# Mutating a minibinder against a manganese transport regulator

The surface covered by the binder was a largely helical patch on the manganese transport regulator of a Clostridia bacterium, with nonpolar side chains across its middle and charged ones at its edge. The 78-residue minibinder lay against it mainly through its second and third helices.

Target sequence: MSKALTPSTQDYLEVILQLSENNHSTRITDIANALNITKASATQAIDTLINEKMVLKEKYGPVSLTKKGELAALKVKKMHKIIREFLVTVLQVDADIANKDACLIEHVISPQTIAGMIAFLEKGNYQISSDLDLKKAAELLKSDL

Starting binder: MSSLEESRENVRRLRRIAEEGLRELERVDSLEEAIRLFRRFLEEVRQFPRHFSREMLSIFSETFTAFFRKFRRLSRQQ

Folding the sequences together gives this model.
């Protein structure tokens, strides 16, 4: 079976953030397993992220996010939640399906479109999930811009 | 059919679906109908293989942007 499209830079940052939250040392094999890819593919992607100053890795040490990398990962995680909320509350898409659609949309959506989506959700008086704070989301997505 | 030929066919199918959706959107004057149209578009998109090529992602992005712009316009009118 031919190999599918490789995970985006955003997917790697999200996975590293998630694994680091479990208080475990994050290794390249952990990332490869989480994304269901080869160790070689994960190594190549991590090298690219190191060059972009998103990730730190000492020889024989764990993979960790820089401050820049952590912020980028948090932004992606928040974009996913906003898109999912829009799909569920505005488009009335089933929650499980909305998660899959959000994964597709988050790769192609601009920060300006997300800001517009937040404004749309606020203005329209939709019943927003209690675990999503739209004002805090807007503030996070504006940082470093 | 080869993997490359299948990918090109998927691009053509997605483009056709997107263009048809956008033409229908031009005639829509209510937010509710625009939302229904977009839900239908998303349902058609889900029938494609889960791994989108760059060209398919571009088509999807342009289509999504156009729909969302229309949602905002109709929302201000209501």
């Amino acid at each position: 079976m031919s190999k599918a499209l490789t995970p985006s830079t955003q997917d790697y940052l999200e996975v590293i953030l998630q694994l680091s939250e479990n208080n475990h040392s994050t290794r390249i094999t952990d990332i490869a397993n989480a994304l269901n890819i080869t160790k070689a593919s994960a190594t190549q992607a991590i090298d690219t992220l190191i060059n972009e100053k998103m990730v730190l890795k000492e020889k024989y040490g764990p993979v960790s996010l820089t401050k820049k990398g952590e912020l980028a990962a948090l932004k992606v995680k928040k974009m996913h939640k906003i898109i999912r909320e829009f799909l569920v509350t505005v488009l009335q898409v089933d929650a499980d399906i909305a998660n899959k659609d959000a994964c597709l949309i988050e790769h192609v959506i601009s920060p300006q479109t997300i800001a517009g989506m937040i404004a749309f959700l606020e203005k329209g008086n939709y019943q927003i999930s209690s675990d999503l704070d739209l004002k805090k989301a807007a503030e996070l997505l504006k940082s470093d811009l | 059919m080869s993997s490359l030929e299948e990918s090109r066919e998927n691009v053509r199918r997605l483009r056709r679906i997107a263009e048809e959706g956008l033409r229908e959107l031009e005639r829509v004057d209510s937010l509710e109908e625009a939302i229904r149209l977009f839900r239908r578009f998303l349902e058609e998109v889900r029938q494609f293989p889960r791994h989108f090529s760059r060209e398919m992602l571009s088509i999807f992005s342009e289509t999504f942007t156009a729909f969302f712009r229309k949602f905002r316009r109709l929302s201000r009118q209501q």

The structures were predicted, and every statement about binding was inferred from them, with nothing measured. A script chose the mutations, all in the binder. Each design was built on, and compared with, the best one so far, called the incumbent.

## Design 1: F71W and R76Q

F71W with R76Q rendered the binder far less potent at binding the target in the prediction. In helix 3, F71 had rested against target F86 and L91, while R76 only grazed target K123. The mutant could not be placed reliably on the target. Tryptophan may have been too bulky, although the two mutations were not tested apart. The starting binder remained the incumbent.

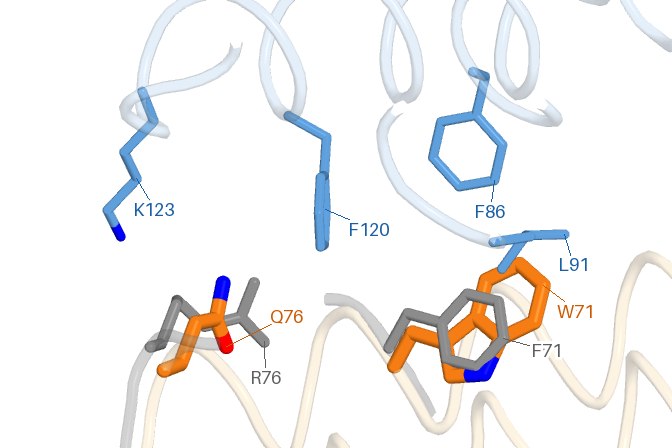
F71W and R76Q near target F86, L91, F120 and K123, with old side chains in gray, new ones in orange and target residues in blue. In every panel, a dashed line is a polar contact in that particular model; the text counts only contacts that most of the models share.

## Design 2: A18S and H51D

According to the prediction, the A18S/H51D variant bound the target better than the incumbent. Position 18, in helix 1, had no consistent target contact before or after. In the loop, H51 had leaned on target L5, whereas D51 found no lasting partner. These contacts did not explain the gain, and neither mutation could be credited alone. Both were carried forward.

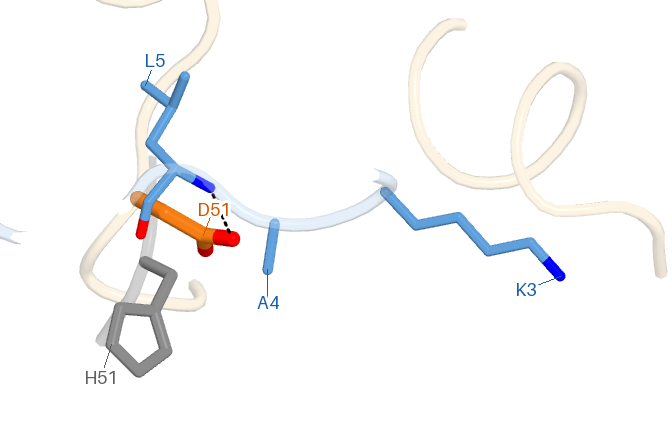
H51D near target K3, A4 and L5.

## Design 3: F52L

When F52L was introduced, the modelled complex was weaker. Leucine at this loop position still met target L104, as phenylalanine had, but binder F71 lost a contact with target F120. The aromatic ring may have covered L104 more fully in this version of the binder. F52 stayed.

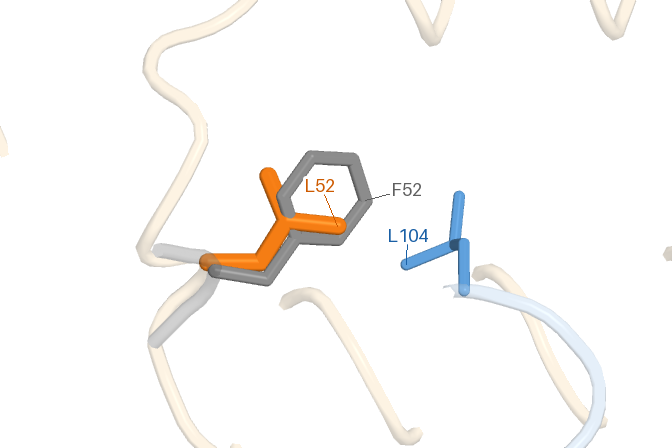
F52L beside target L104.

## Design 4: R46Q

Predicted binding with R46Q worsened. From helix 2, R46 had lain against target I97 and D101 and formed a salt bridge with the latter. Neutral glutamine offered only a hydrogen bond to D101. Binder R50 took up a salt bridge there, while binder F60 lost touch with target V108. The substitute bridge apparently did not make up for the losses, and R46 was retained.

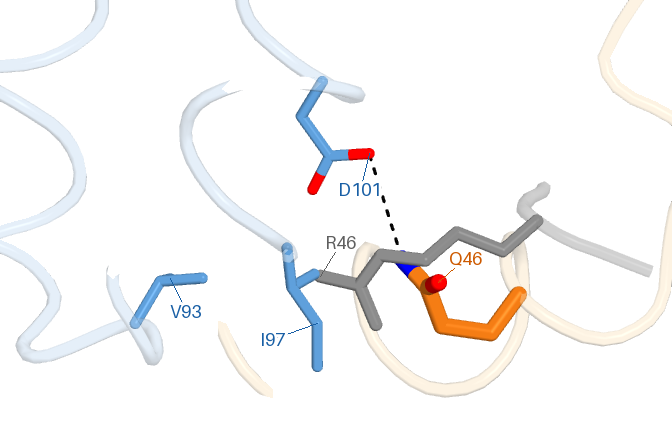
R46Q near target V93, I97 and D101.

## Design 5: S75Q

S75Q rendered the binder more potent in the model. Near the end of helix 3, serine had simply touched target F120. Glutamine kept that contact, hydrogen-bonded to the F120 backbone and reached target K123. Binder L31 and R72 also gained contacts, with target F120 and G116 respectively. A longer side chain with a polar tip seemed to suit this edge of the site, and Q75 joined the incumbent.

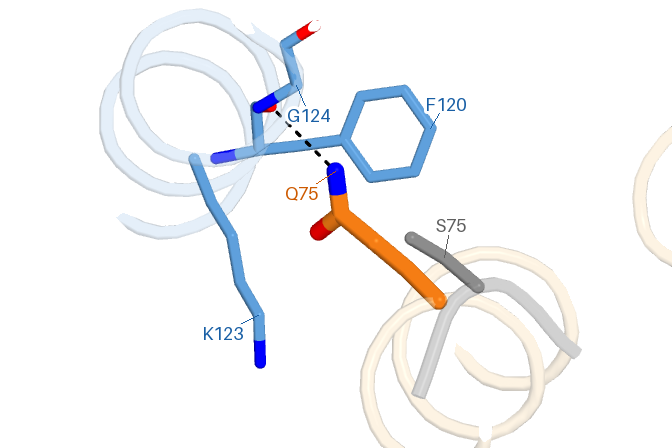
S75Q near target F120, K123 and G124.

## Design 6: F68Q

The F68Q variant was predicted to bind far worse than the incumbent. In the middle of helix 3, F68 had nestled among target F86, T113, G116, M117 and F120. Glutamine added a hydrogen bond to the G116 backbone but lost both aromatic partners, F86 and F120, even as binder F38 picked up F86. An amide was probably a poor replacement for a ring in such nonpolar surroundings. F68 was kept.

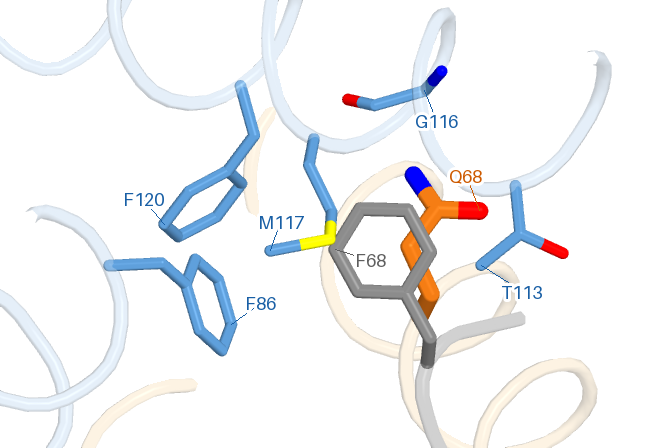
F68Q among target F86, T113, G116, M117 and F120.

## Design 7: R46K

When R46K was introduced, the computed complex was weaker. Lysine preserved the positive charge and the contact with target I97, yet the salt bridge to target D101 passed to binder R50. Binder F60 also lost its contact with target V108, and S61 its hydrogen bond to that residue's backbone. Taken with R46Q, this suggested that arginine's reach and forked tip mattered beyond charge alone. The incumbent stood.

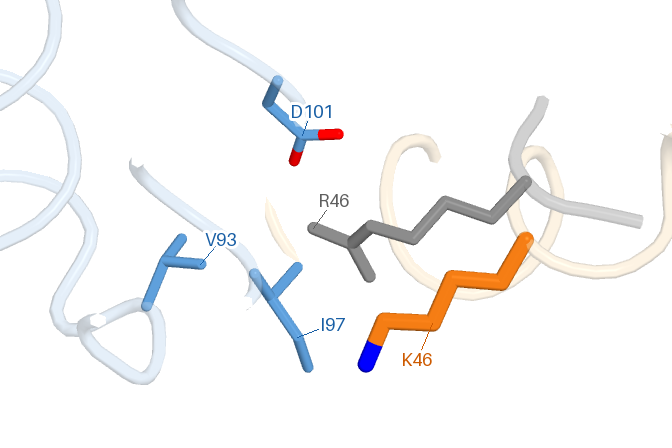
R46K near target V93, I97 and D101.

## Design 8: R39I

Modelled binding with R39I worsened. In helix 2, R39 had both touched target L91 and hydrogen-bonded to its backbone. Isoleucine maintained the contact, but its side chain could not donate a hydrogen bond, which plausibly accounted for the decline. Binder F71 also parted from target F120. The mutation was dropped.

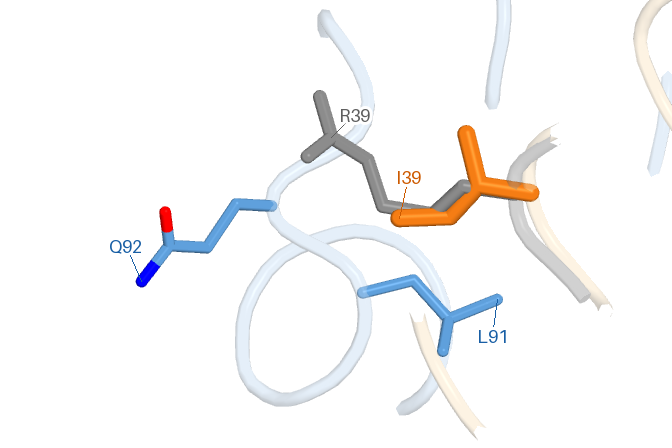
R39I beside target L91 and Q92.

## Design 9: F71L and R72Q

F71L with R72Q raised the binder's predicted potency. L71 retained target F86 and F120 but gave up L91, and Q72 only brushed target G116 and F120, where arginine had rested. Binder F38 gained target F86 and R46 settled against target D101, while R39 and F64 lost packing with target L91 and I109 respectively. Smaller side chains may have let the helices seat better, though neither mutation was isolated. Both entered the incumbent.

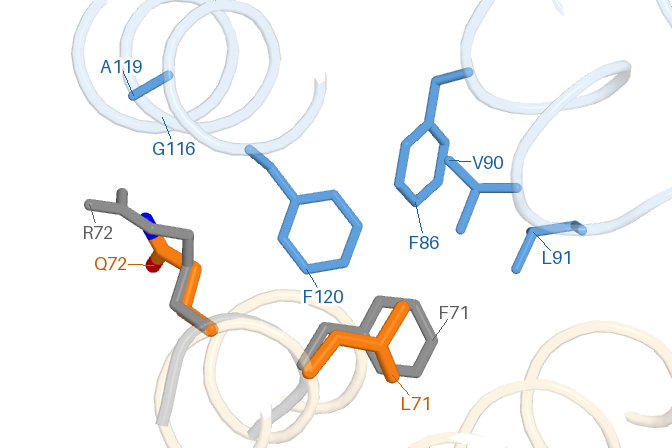
F71L and R72Q near target F86, L91, G116 and F120.

## Design 10: L57I

According to the prediction, the L57I variant bound about as well as the incumbent. Early in helix 3, either isomer lay against target V108, and binder F64 regained target I109. The contact appeared indifferent to where the side chain branched. With no clear gain, L57 stayed.

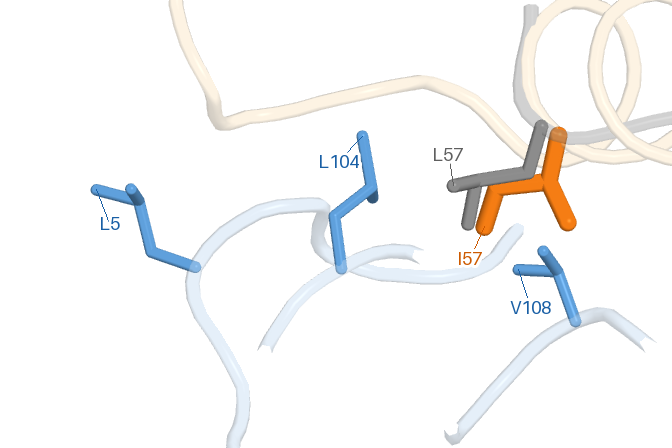
L57I near target L5, L104 and V108.

## Design 11: D51A and F52L

When D51A and F52L were introduced, the predicted complex was essentially no different. Position 51 traded a faint contact with target A4 for one with L5, and L52 only skimmed target L104. Binder F64 gained target I109, while R46 lost packing against target D101. F52L alone had fared worse earlier, so D51A or the intervening mutations may have offset its cost. Neither change was adopted.

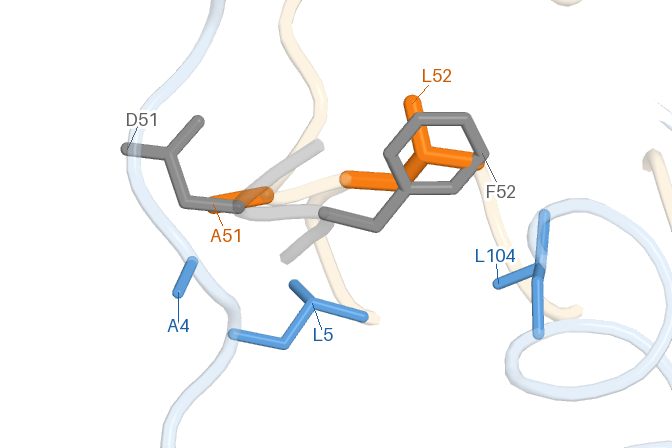
D51A and F52L near target A4, L5 and L104.

## Design 12: R46W and F64R

Predicted binding with R46W and F64R worsened sharply, and the model found no dependable arrangement for the complex. Tryptophan could not supply R46's salt bridge to target D101. In helix 3, arginine put a charge where F64 had met the nonpolar target residues I105 and M117. Either change could have been damaging, and both were discarded.

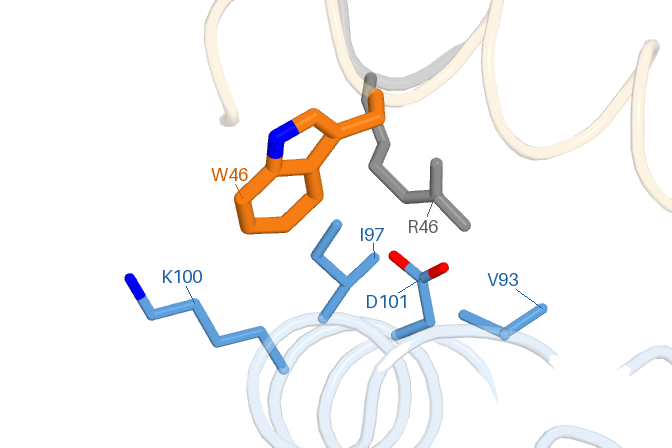
R46W near target V93, I97, K100 and D101.

## Design 13: T65D

T65D rendered the binder neither clearly more nor less potent in the prediction. In helix 3, threonine had scarcely reached target T113, whereas aspartate hydrogen-bonded to it. The new bond may have done little more than replace bonds to water. T65 remained.

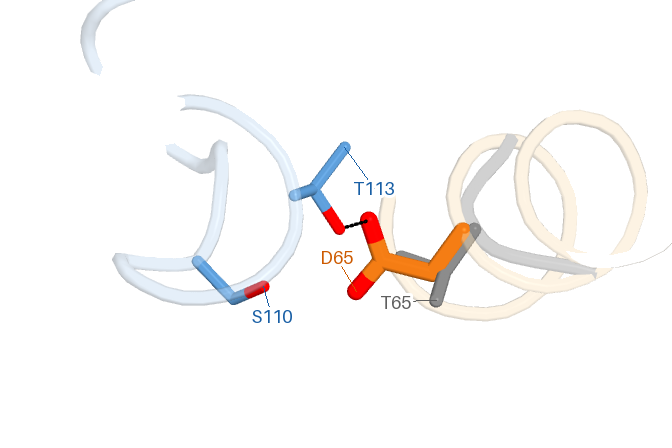
T65D near target S110 and T113.

## Design 14: R39K and S61A

The R39K/S61A variant was predicted to bind much like the incumbent. R39 had hydrogen-bonded to target Q92 and the L91 backbone, while K39 bonded to the Q92 backbone. In helix 3, A61 still touched target V108 but lost serine's bond to its backbone, and binder F64 gained target I109. Unlike isoleucine, lysine kept a donor at position 39, which may explain the tolerance. The incumbent was unchanged.

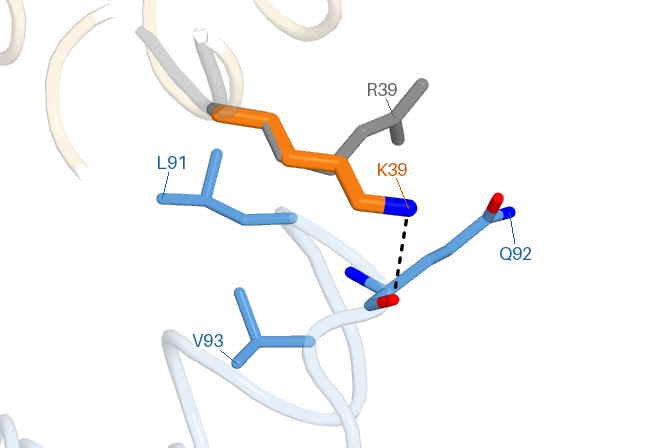
R39K near target L91, Q92 and V93.

## Design 15: F38H

When F38H was introduced, the modelled complex was about as tight as before. Histidine in helix 2 met target F86 and L91 just as phenylalanine had, suggesting that a more polar flat ring could do the same job. It was not carried forward.

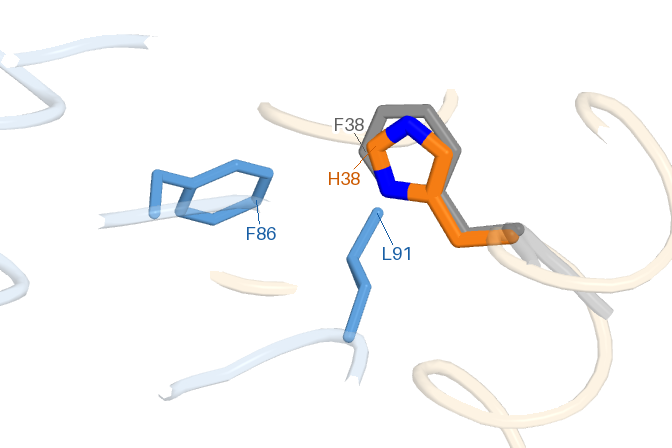
F38H beside target F86 and L91.

## Design 16: R50Y and R76K

Computed binding with R50Y and R76K held. In the loop, R50's hydrogen bond to the backbone of target K100 gave way to a glancing contact between tyrosine and target L5. K76, like arginine, only grazed target K123. Both positions seemed peripheral, and the incumbent stayed.

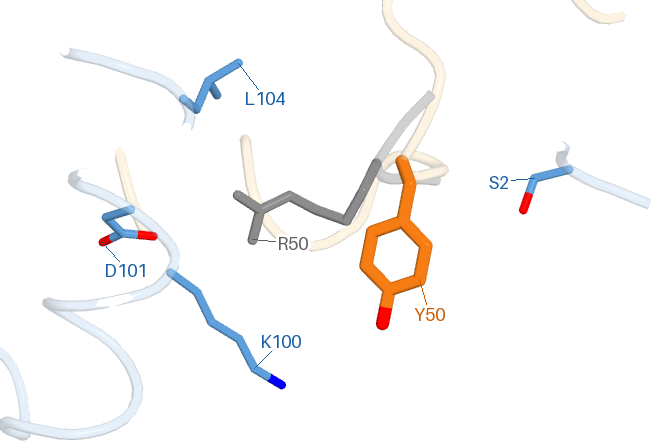
R50Y near target S2, K100, D101 and L104.

## Design 17: R50Y and R54N

R50Y with R54N left the binder's predicted potency about the same. This time tyrosine hydrogen-bonded to target K100, replacing arginine's bond to that residue's backbone. At the start of helix 3, N54 lost R54's slight contact with target M1. Similar outcomes with and without a bond to K100 suggested that it contributed little. Neither mutation was kept.

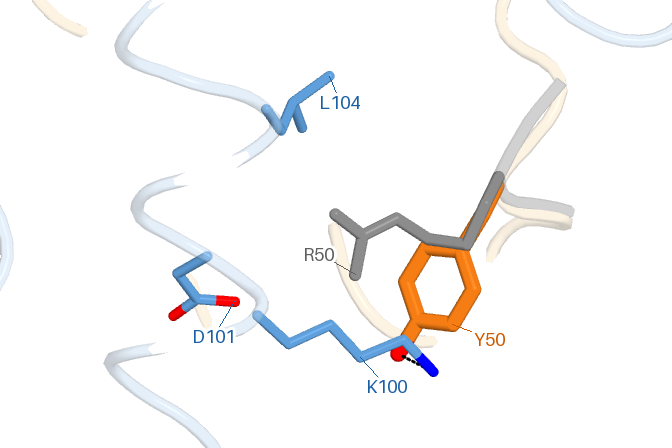
R50Y near target K100, D101 and L104.

## Design 18: S61P

According to the prediction, the S61P variant bound about the same as the incumbent. Proline touched target V108 without serine's backbone-directed hydrogen bond. Binder L57 lost V108, and F64 gained target I109. Proline often disrupts helices, and the contacts did not explain its tolerance here, but as with alanine the serine hydroxyl appeared dispensable. S61 stayed.

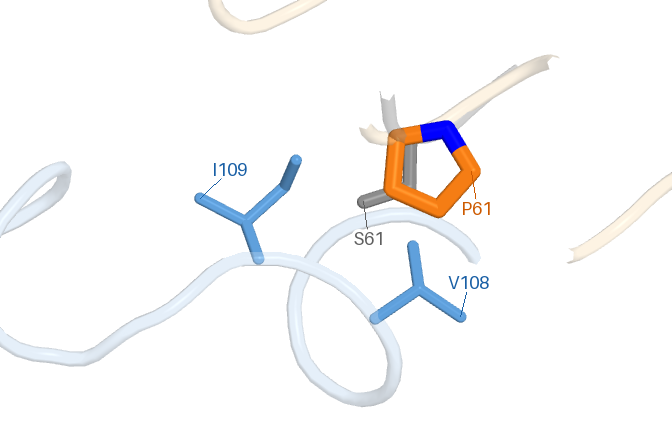
S61P beside target V108 and I109.

## The resulting binder

The best binder overall was design 9, carrying A18S, H51D, F71L, R72Q and S75Q. It was predicted to bind far better than the starting binder, with a confidently modelled interface.

Final binder: MSSLEESRENVRRLRRISEEGLRELERVDSLEEAIRLFRRFLEEVRQFPRDFSREMLSIFSETFTAFFRKLQRLQRQQ

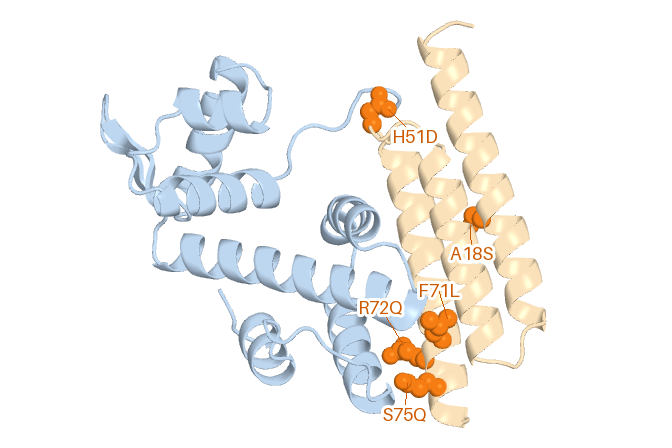
The whole final complex, with the target in pale blue, the binder in pale orange and side chains that differ from the start as orange spheres.

## What this target wants from a binder

The predictions favored a nonpolar core centred on the aromatic ring of binder F68, set among target F86, M117 and F120. Binder F60 and F64 extended that core over target L104, I105, V108 and M117, while I35 and F38 covered the area around target L91, though I35, F60 and F64 were never varied alone. Leucine suited binder position 71 when paired with Q72, and phenylalanine was the safer choice at 52.

Around the core, the predictions favored arginine at binder position 46 to pair with target D101, a long hydrogen-bond donor at 39 facing target L91 and Q92, and glutamine at 75 to reach the backbone of target F120. Binder positions 38, 50, 57, 61 and 65 accepted the substitutions tried without clear benefit.

The changes to avoid, by these predictions, were glutamine at binder position 68, replacing R46 even with lysine, and a purely nonpolar side chain at 39. Tryptophan at 71 and arginine at 64 were also suspect, although each appeared only alongside another mutation.